The target is a glutaredoxin domain-containing protein from Fusobacterium.

Target sequence: MIKVYGKENCSKCTSLKGILTNRNIEFEYIEDVKTLMIVASKARIMSAPVIEYNDTVYSMEAFLKVI

Starting antibody Fv, numbered sequentially along each chain: VH: QVQLVQSGAEVKKPGSSVKVSCKASGGTFSNYAVNWVRQAPGQGLEWMGGIMPINGTTNYAQKFQGRVTITADKSTSTAYMELSSLRSEDTAVYYCARGSDDDASFFAGMDVWGQGTTVTVSS VL: QSVLTQPPSASGTPGQRVTISCSGSSSNIGGYYVNWYQQLPGTAPKLLIYDNNKRPSGVPDRFSGSKSGTSASLAISGLQSEDEADYYCAAWDGSRLSWVFGGGIKLTVL

Every structure here, and the effect of every replacement, comes from computational prediction rather than measurement.

## Step 1: Both CDR3 loops

Do heavy-chain Ala104→Gly and Ser105→Glu, with light-chain Leu97→Phe, weaken or strengthen binding? They greatly weaken predicted binding, so the starting design remains the parent sequence, the best so far and the base for the next step.

Originally, Ala104 grazes target Met46 and Ser47, Ser105 rests against target Lys7, and Leu97 meets target Met37. The variant cannot be placed reliably, leaving its contacts unknown.

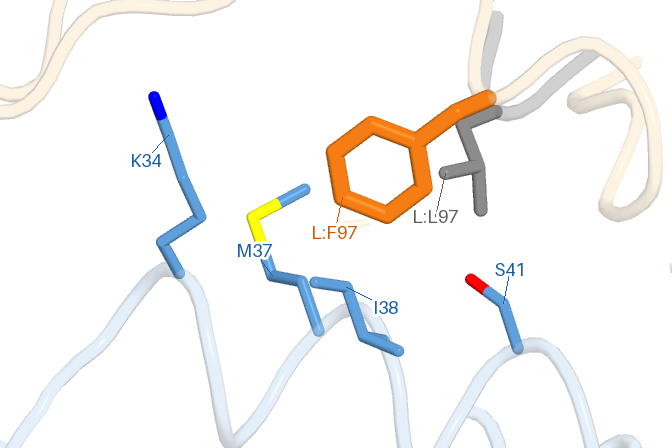
Light-chain Leu97→Phe, with the old side chain gray, the new one orange, and target Lys34, Met37, Ile38 and Ser41 blue. Only one of the repeated predictions is pictured each time, with dashes for its possible hydrogen bonds; only those that persist from model to model count as bonds in the text.

## Step 2: Glutamate, isoleucine and serine

What follows from heavy-chain Ser105→Glu and Phe106→Ile with light-chain Gly94→Ser? Decline, the prediction says.

Phe106 lies against target Val33 and Met37, whereas Ile106 reaches Leu36, Met37 and the Met46–Ala48 loop, forming a backbone hydrogen bond with Met46. Ser94 settles against target Ser41, but Glu105 only skims Lys7. Heavy-chain Asn31 also loses its hydrogen bonds to target Lys7 and Asn9, which may help outweigh the gains.

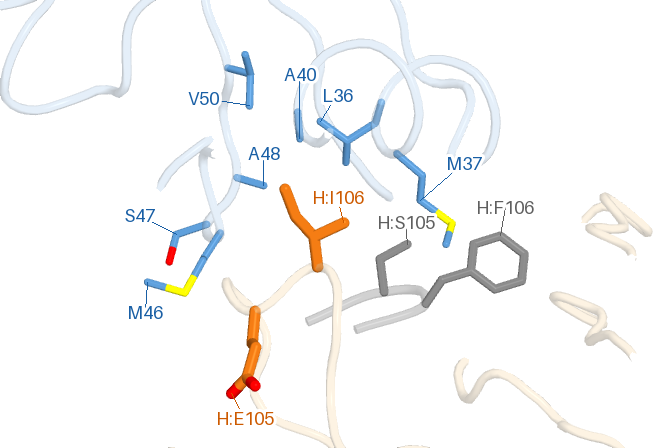
Heavy-chain Phe106→Ile and Ser105→Glu near target Leu36, Met37 and Met46, with the old binder overlaid on the new pose.

## Step 3: Two smaller side chains

Do heavy-chain Thr57→Ser and Phe106→Ile make the complex less stable? Yes, it is predicted to be far less stable.

Lacking threonine's methyl group, Ser57 in CDR-H2 exchanges packing against target Val33 and Lys34 for a hydrogen bond to Asp32. Ile106 again reaches the target's Met46 loop, and heavy-chain Asn31 again loses its bonds. The new polar contact may be poor compensation for the lost packing.

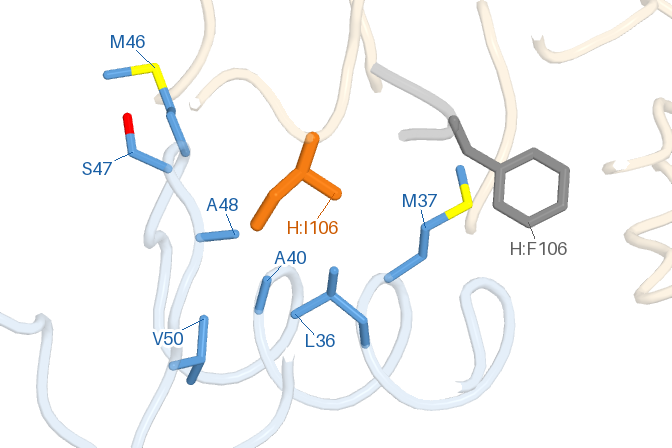
Heavy-chain Phe106→Ile among target Leu36, Met37 and Met46, with the old binder overlaid on the new pose.

## Step 4: Neighbors in CDR-H3

Would a variant with heavy-chain Ala104→Gly and Ser105→Glu outcompete the parent sequence? No, it is expected to lose badly.

As in step 1, no dependable pose emerges, so that setback does not require the light-chain replacement. Glycine adds backbone freedom and glutamate adds charge beside a run of aspartates. In this background, the combination may unsettle the loop facing target Lys7 and Met46.

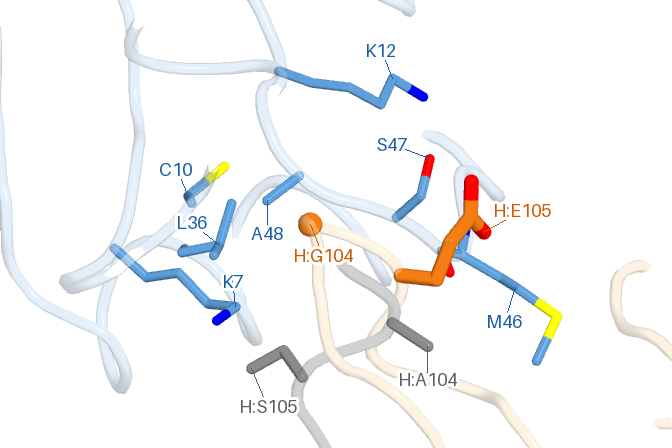
Heavy-chain Ser105→Glu and Ala104→Gly near target Lys7, Met46 and Ser47, with the variant overlaid on the earlier pose.

## Step 5: Glycine with isoleucine

Do heavy-chain Ala104→Gly and Phe106→Ile weaken or strengthen binding? They sharply weaken it in the prediction.

Gly104 gains a backbone hydrogen bond with target Ala48, Ile106 spreads across target Lys7, Leu36, Met37, Met46 and Ser47, and heavy-chain Asp101 forms a salt bridge with Lys7. Heavy-chain Asn31 loses its bonds, but the contacts alone do not explain so large a drop.

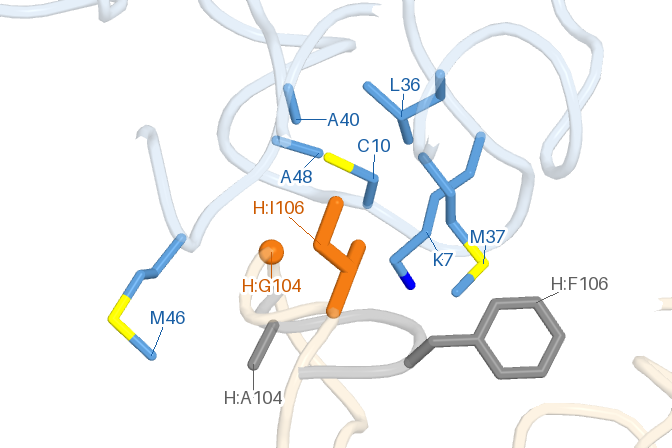
Heavy-chain Phe106→Ile and Ala104→Gly beside target Lys7, Met37, Met46 and Ala48.

## Step 6: Glutamines for rings

Which word describes binding after heavy-chain Asn59→Val and Phe107→Gln with light-chain Tyr32→Gln? Decline, and a steep one, as modelled.

In the parent sequence, Asn59 touches target Met37, Phe107 covers Met37, Ala40 and Met46, and Tyr32 lies across Ser41, Arg44 and Met46. The variant has no trustworthy pose. Polar glutamines are probably poor substitutes for broad rings on this methionine-rich surface, though no replacement is tested alone.

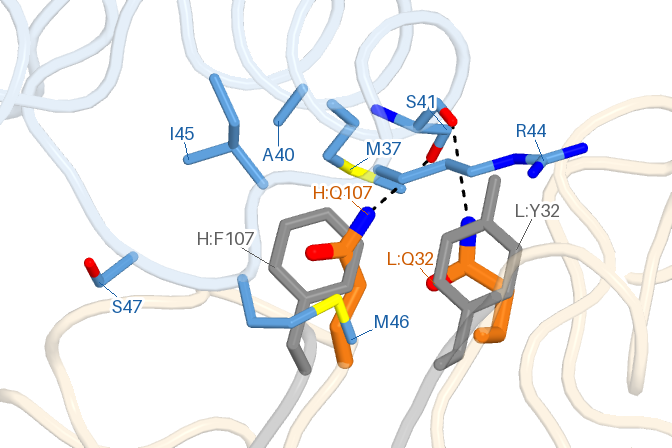
Heavy-chain Phe107→Gln and light-chain Tyr32→Gln with target Met37, Ser41, Arg44 and Met46.

## Step 7: A hydroxyl in CDR-L1

Do heavy-chain Ala104→Gly and Phe106→Ile, with light-chain Tyr32→Phe, make the association less stable? No, it is predicted to become more stable, and all three enter the parent sequence.

Phe32 loses tyrosine's hydrogen bond to the target Ser41 backbone but still covers Ser41, Arg44 and Met46. Gly104 bonds backbone to backbone with target Asn9 and Ala48, as Ile106 does with Met46. Heavy-chain Asp101 engages target Asn9 as heavy-chain Asn31 lets go.

Only Tyr32→Phe separates this variant from step 5, so removing the hydroxyl makes the difference in this background. Perhaps it lets CDR-H3 seat differently.

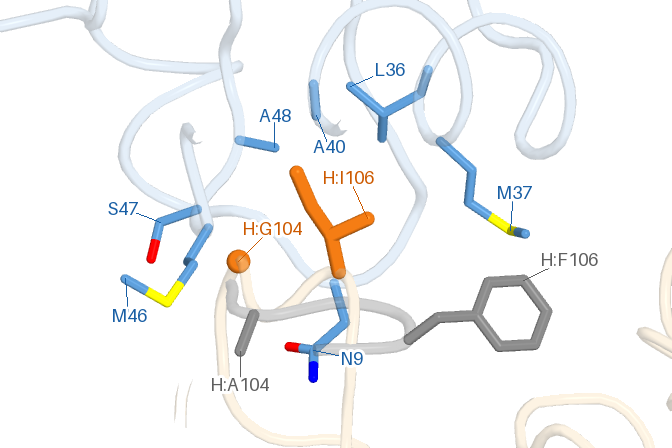
Heavy-chain Phe106→Ile and Ala104→Gly with target Asn9, Met37, Met46 and Ala48.

## Step 8: A ring and a charge

Would heavy-chain Met52→Phe with Ser105→Glu outcompete the parent sequence? Plausibly yes, according to the prediction, and both are carried forward.

Met52 touches target Val33, while Phe52 extends to Met37 too, and heavy-chain Thr57 regains Val33. Glu105, like the serine before it, only brushes target Lys7 and Met46. A flat ring against the nonpolar helix face is the likelier explanation, although the replacements are not separated.

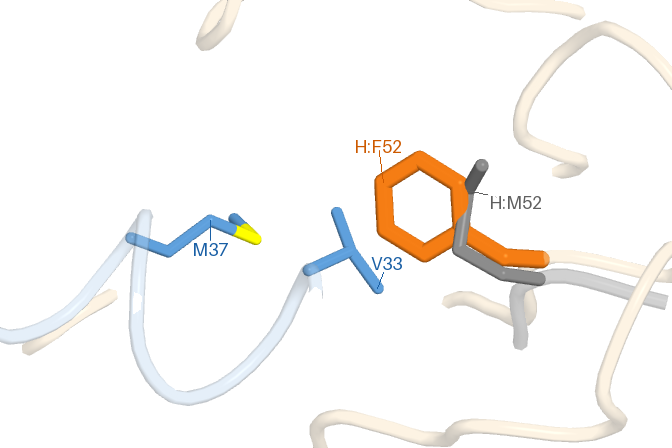
Heavy-chain Met52→Phe beside target Val33 and Met37.

## Step 9: A shorter acid, a larger ring

Do heavy-chain Glu105→Asp and light-chain Phe32→Trp weaken or strengthen binding? They weaken computed binding considerably.

Trp32 adds contact with target Ile45, and Asp105 no longer grazes Lys7. Heavy-chain Asp101 and Gly104 lose backbone bonds to target Asn9, while heavy-chain Ile106 loses its packing against Met46. The bulkier ring may shift the neighboring CDR-H3.

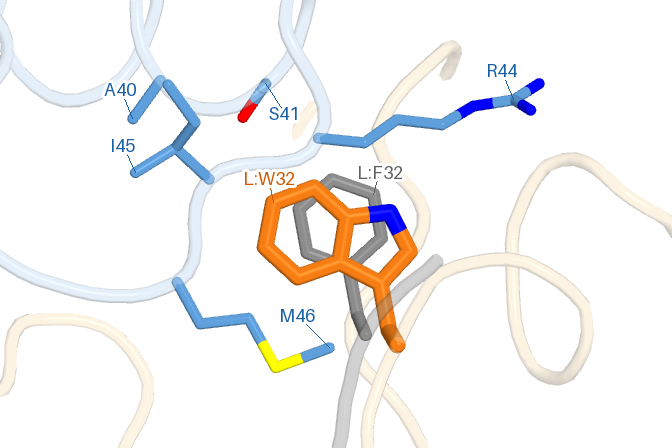
Light-chain Phe32→Trp against target Ser41, Arg44, Ile45 and Met46.

## Step 10: Histidine and tryptophan

What do heavy-chain Asp103→His and light-chain Tyr33→Trp mean for predicted binding? Decline.

Asp103 hydrogen-bonds to the backbone and side chain of target Ser11, a job suited to a compact carboxylate. His103 makes only glancing contact, and CDR-H3's backbone bonds to target Asn9 disappear. Trp33 keeps tyrosine's contact with target Met46, so the lost polar contacts seem the likelier cause.

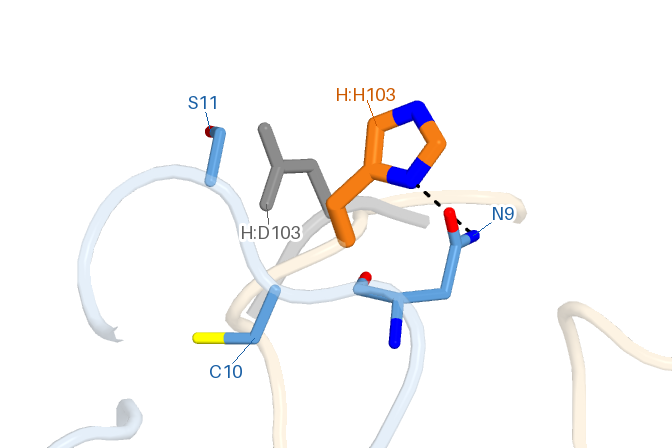
Heavy-chain Asp103→His near target Asn9, Cys10 and Ser11.

## Step 11: Leucine and tyrosine

Do heavy-chain Ile54→Leu and Asp101→Tyr destabilize the complex? No, predicted stability is about the same, and the parent sequence stays.

Leu54 touches target Glu8 just as isoleucine does. Tyr101 gives up aspartate's backbone bond to target Asn9, instead bonding to Lys7 and Glu8 and leaning on Lys7 and Val33. These gains may offset losses elsewhere, including heavy-chain Gly104's bond with Asn9.

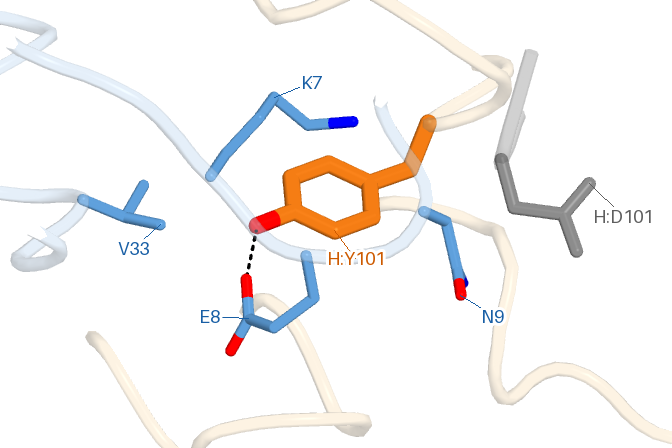
Heavy-chain Asp101→Tyr among target Lys7, Glu8, Asn9 and Val33.

## Step 12: One tryptophan in, one out

Would heavy-chain Ile106→Trp, with light-chain Ser27→Glu and Trp92→Phe, outcompete the parent sequence? No, it is predicted to fall far behind.

No reliable pose is available. Tryptophan may be too large for Ile106's place between target Met37 and Met46, and Phe92 lacks the ring NH that lets Trp92 bond to target Ser41. Ser27 only skims target Arg44, and its replacement's effect is unclear.

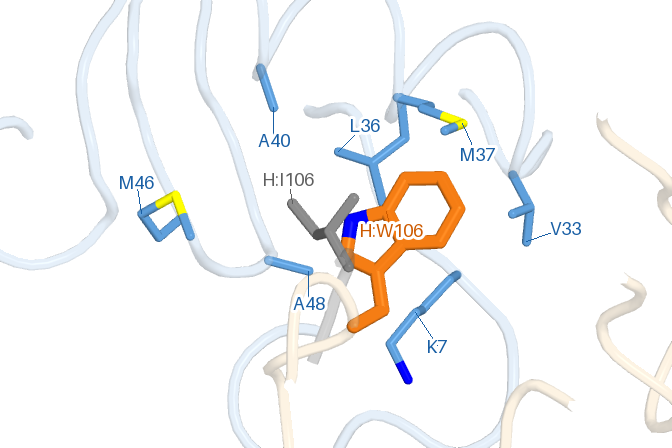
Heavy-chain Ile106→Trp with target Leu36, Met37, Ala40 and Met46.

## Step 13: Across two heavy-chain loops

Do heavy-chain Phe52→Tyr, Thr57→Asn and Ile106→Phe weaken or strengthen binding? They are predicted to weaken it greatly.

Tyr52 retains target Val33 and Met37, while Asn57 trades Val33 for a hydrogen bond to Asp32. Phe106 packs widely but lacks the backbone bond to target Met46. Fit may matter more here than breadth of contact.

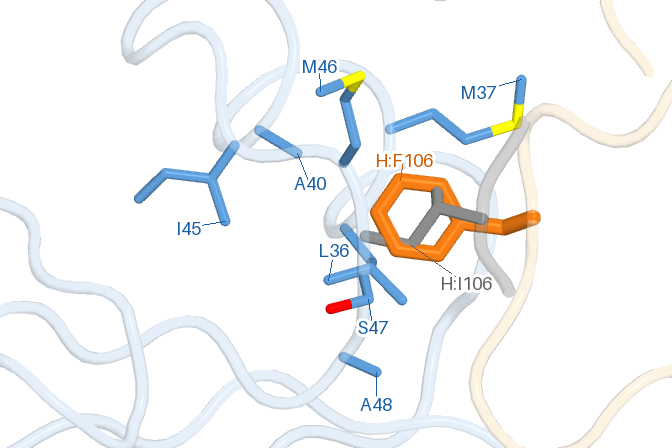
Heavy-chain Ile106→Phe among target Leu36, Met37, Met46 and Ala48.

## Step 14: Arginine in CDR-H3

What verdict sums up heavy-chain Asn59→Tyr and Ile106→Arg with light-chain Ser26→Thr? Decline, a large one in modelled binding.

Tyr59 gains packing against target Met37, and Thr26 preserves the backbone bond to target Arg44. Arg106 keeps target Leu36 and Met37 but loses the Met46–Ala48 loop. A long, charged side chain probably suits this largely nonpolar site poorly.

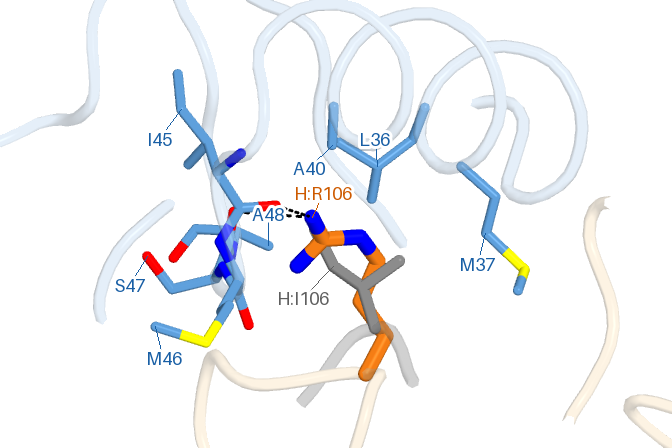
Heavy-chain Ile106→Arg near target Leu36, Met37 and Met46.

## Step 15: Moving the isoleucine

Do heavy-chain Glu105→Ile and Ile106→Phe make the association less stable? Yes, much less stable, by prediction.

Formerly peripheral, position 105 now lies against target Leu36, Met37 and Ser47, while Phe106 retains only Met37. Hydrogen bonds from CDR-H3 to target Asn9, Ser11 and Met46 are lost, suggesting that the adjacent hydrophobic residues rearrange the loop.

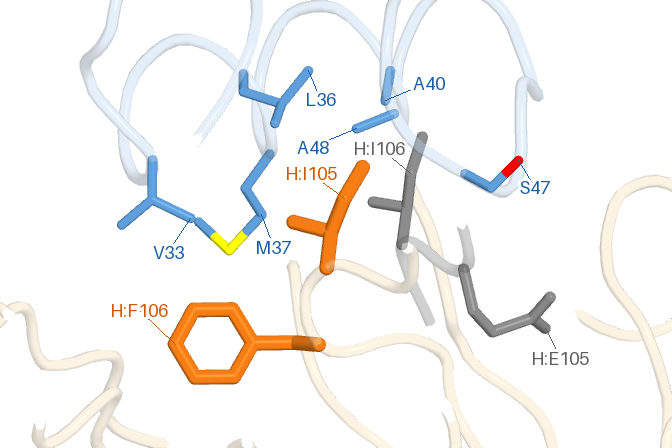
Heavy-chain Ile106→Phe and Glu105→Ile near target Leu36, Met37 and Ser47, with the old binder overlaid on the new pose.

## Step 16: Aspartate, proline and phenylalanine

Would heavy-chain Asn55→Asp and Ala108→Pro, with light-chain Leu97→Phe, outcompete the parent sequence? Yes, the prediction suggests so, and all three are kept.

Leu97 by now only brushes target Ile38 and Ser41, whereas Phe97 sits against both and Met37. Heavy-chain Asn59 also gains a hydrogen bond to target Lys34. Pro108, like alanine, makes no steady contact but may stiffen CDR-H3. Asp55 lies near the like-charged target Asp32, so it may be a passenger.

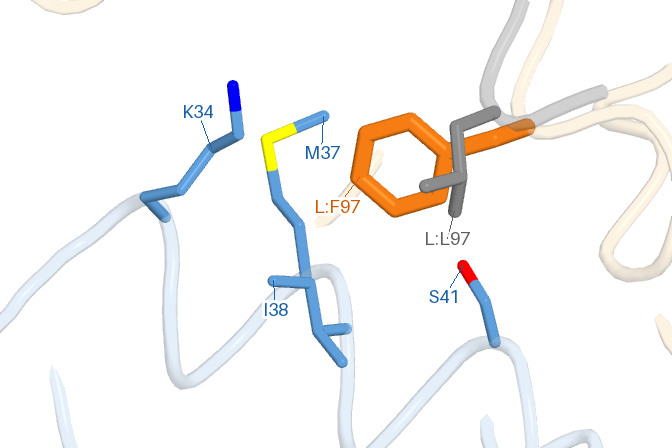
Light-chain Leu97→Phe beside target Lys34, Met37, Ile38 and Ser41.

## Step 17: CDR-H2 and CDR-L3

Do heavy-chain Asp55→Gly and Thr57→Gln, with light-chain Trp92→Pro, weaken or strengthen binding? They severely weaken expected binding.

Gly55 removes the charge near target Asp32, and Gln57 bonds to the target Val33 backbone, but CDR-H2 loses its bonds to Lys34. Pro92 gives up tryptophan's packing against target Met37 and its bond to Ser41. These losses along the helix probably outweigh any relief from repulsion.

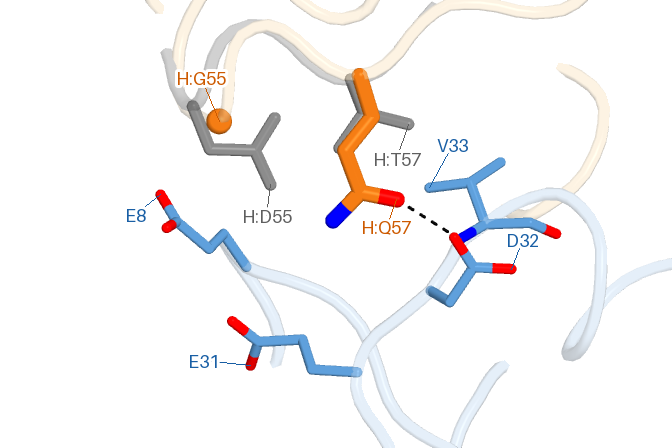
Heavy-chain Thr57→Gln and Asp55→Gly near target Glu8, Asp32 and Val33, with the old binder overlaid on the new pose.

## Step 18: Redistributing amides

What change in predicted binding follows heavy-chain Thr57→Gln, Asn59→Ile and Asp101→Gln? None, roughly speaking, so the parent sequence stands.

Gln57 exchanges target Val33 for a bond to Asp32, and Ile59 swaps a bond to target Lys34 for packing against Met37. Gln101 keeps the backbone bond to target Asn9 but loses the Lys7 salt bridge. The trades appear to balance.

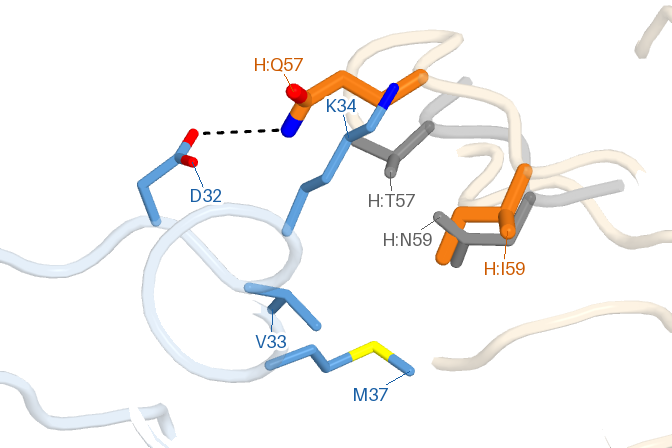
Heavy-chain Thr57→Gln and Asn59→Ile beside target Asp32, Val33, Lys34 and Met37.

## What the predictions favor

The best design comes from step 16 and is predicted to bind far better than the start. It carries heavy-chain Phe52, Asp55, Gly104, Glu105, Ile106 and Pro108, with light-chain Phe32 and Phe97.

Final sequence: VH: QVQLVQSGAEVKKPGSSVKVSCKASGGTFSNYAVNWVRQAPGQGLEWMGGIFPIDGTTNYAQKFQGRVTITADKSTSTAYMELSSLRSEDTAVYYCARGSDDDGEIFPGMDVWGQGTTVTVSS VL: QSVLTQPPSASGTPGQRVTISCSGSSSNIGGFYVNWYQQLPGTAPKLLIYDNNKRPSGVPDRFSGSKSGTSASLAISGLQSEDEADYYCAAWDGSRFSWVFGGGIKLTVL

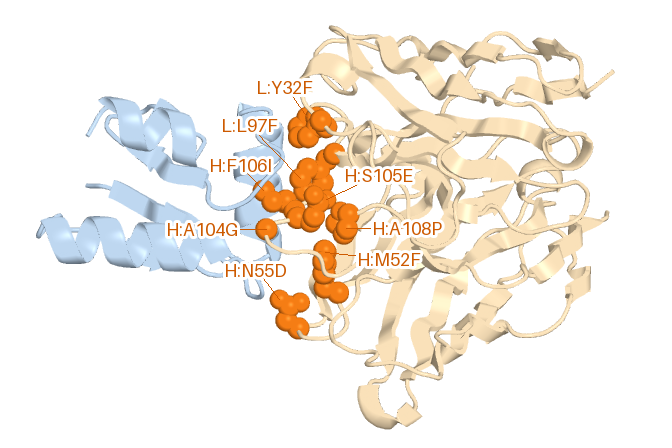
The final complex, with the target pale blue, the binder pale orange and side chains that differ from the start as orange spheres.

The predictions favor nonpolar cover around target Met37 and Met46. Heavy-chain Phe52 and Phe107 and light-chain Trp92 and Phe97 supply rings around Met37, light-chain Phe32 and Tyr33 meet Met46, and the branched heavy-chain Ile106 spans both. Context matters: Ile106 and its neighbor Gly104 are favored only in designs that also have light-chain Phe32.

The target's Lys7–Ser11 loop calls for hydrogen bonds from heavy-chain residues 101–104, with aspartate preferred at 103 and more latitude at 101. Heavy-chain 57–59 hold target Lys34.

Though tested only in combinations, the changes to avoid are large or charged residues at heavy-chain 106, a hydrophobic one at 105, tryptophan at light-chain 32, and removal of the rings at heavy-chain 107 or light-chain 32 and 92. Above all, the predictions favor added packing that leaves CDR-H3's backbone bonds to target Asn9 in place.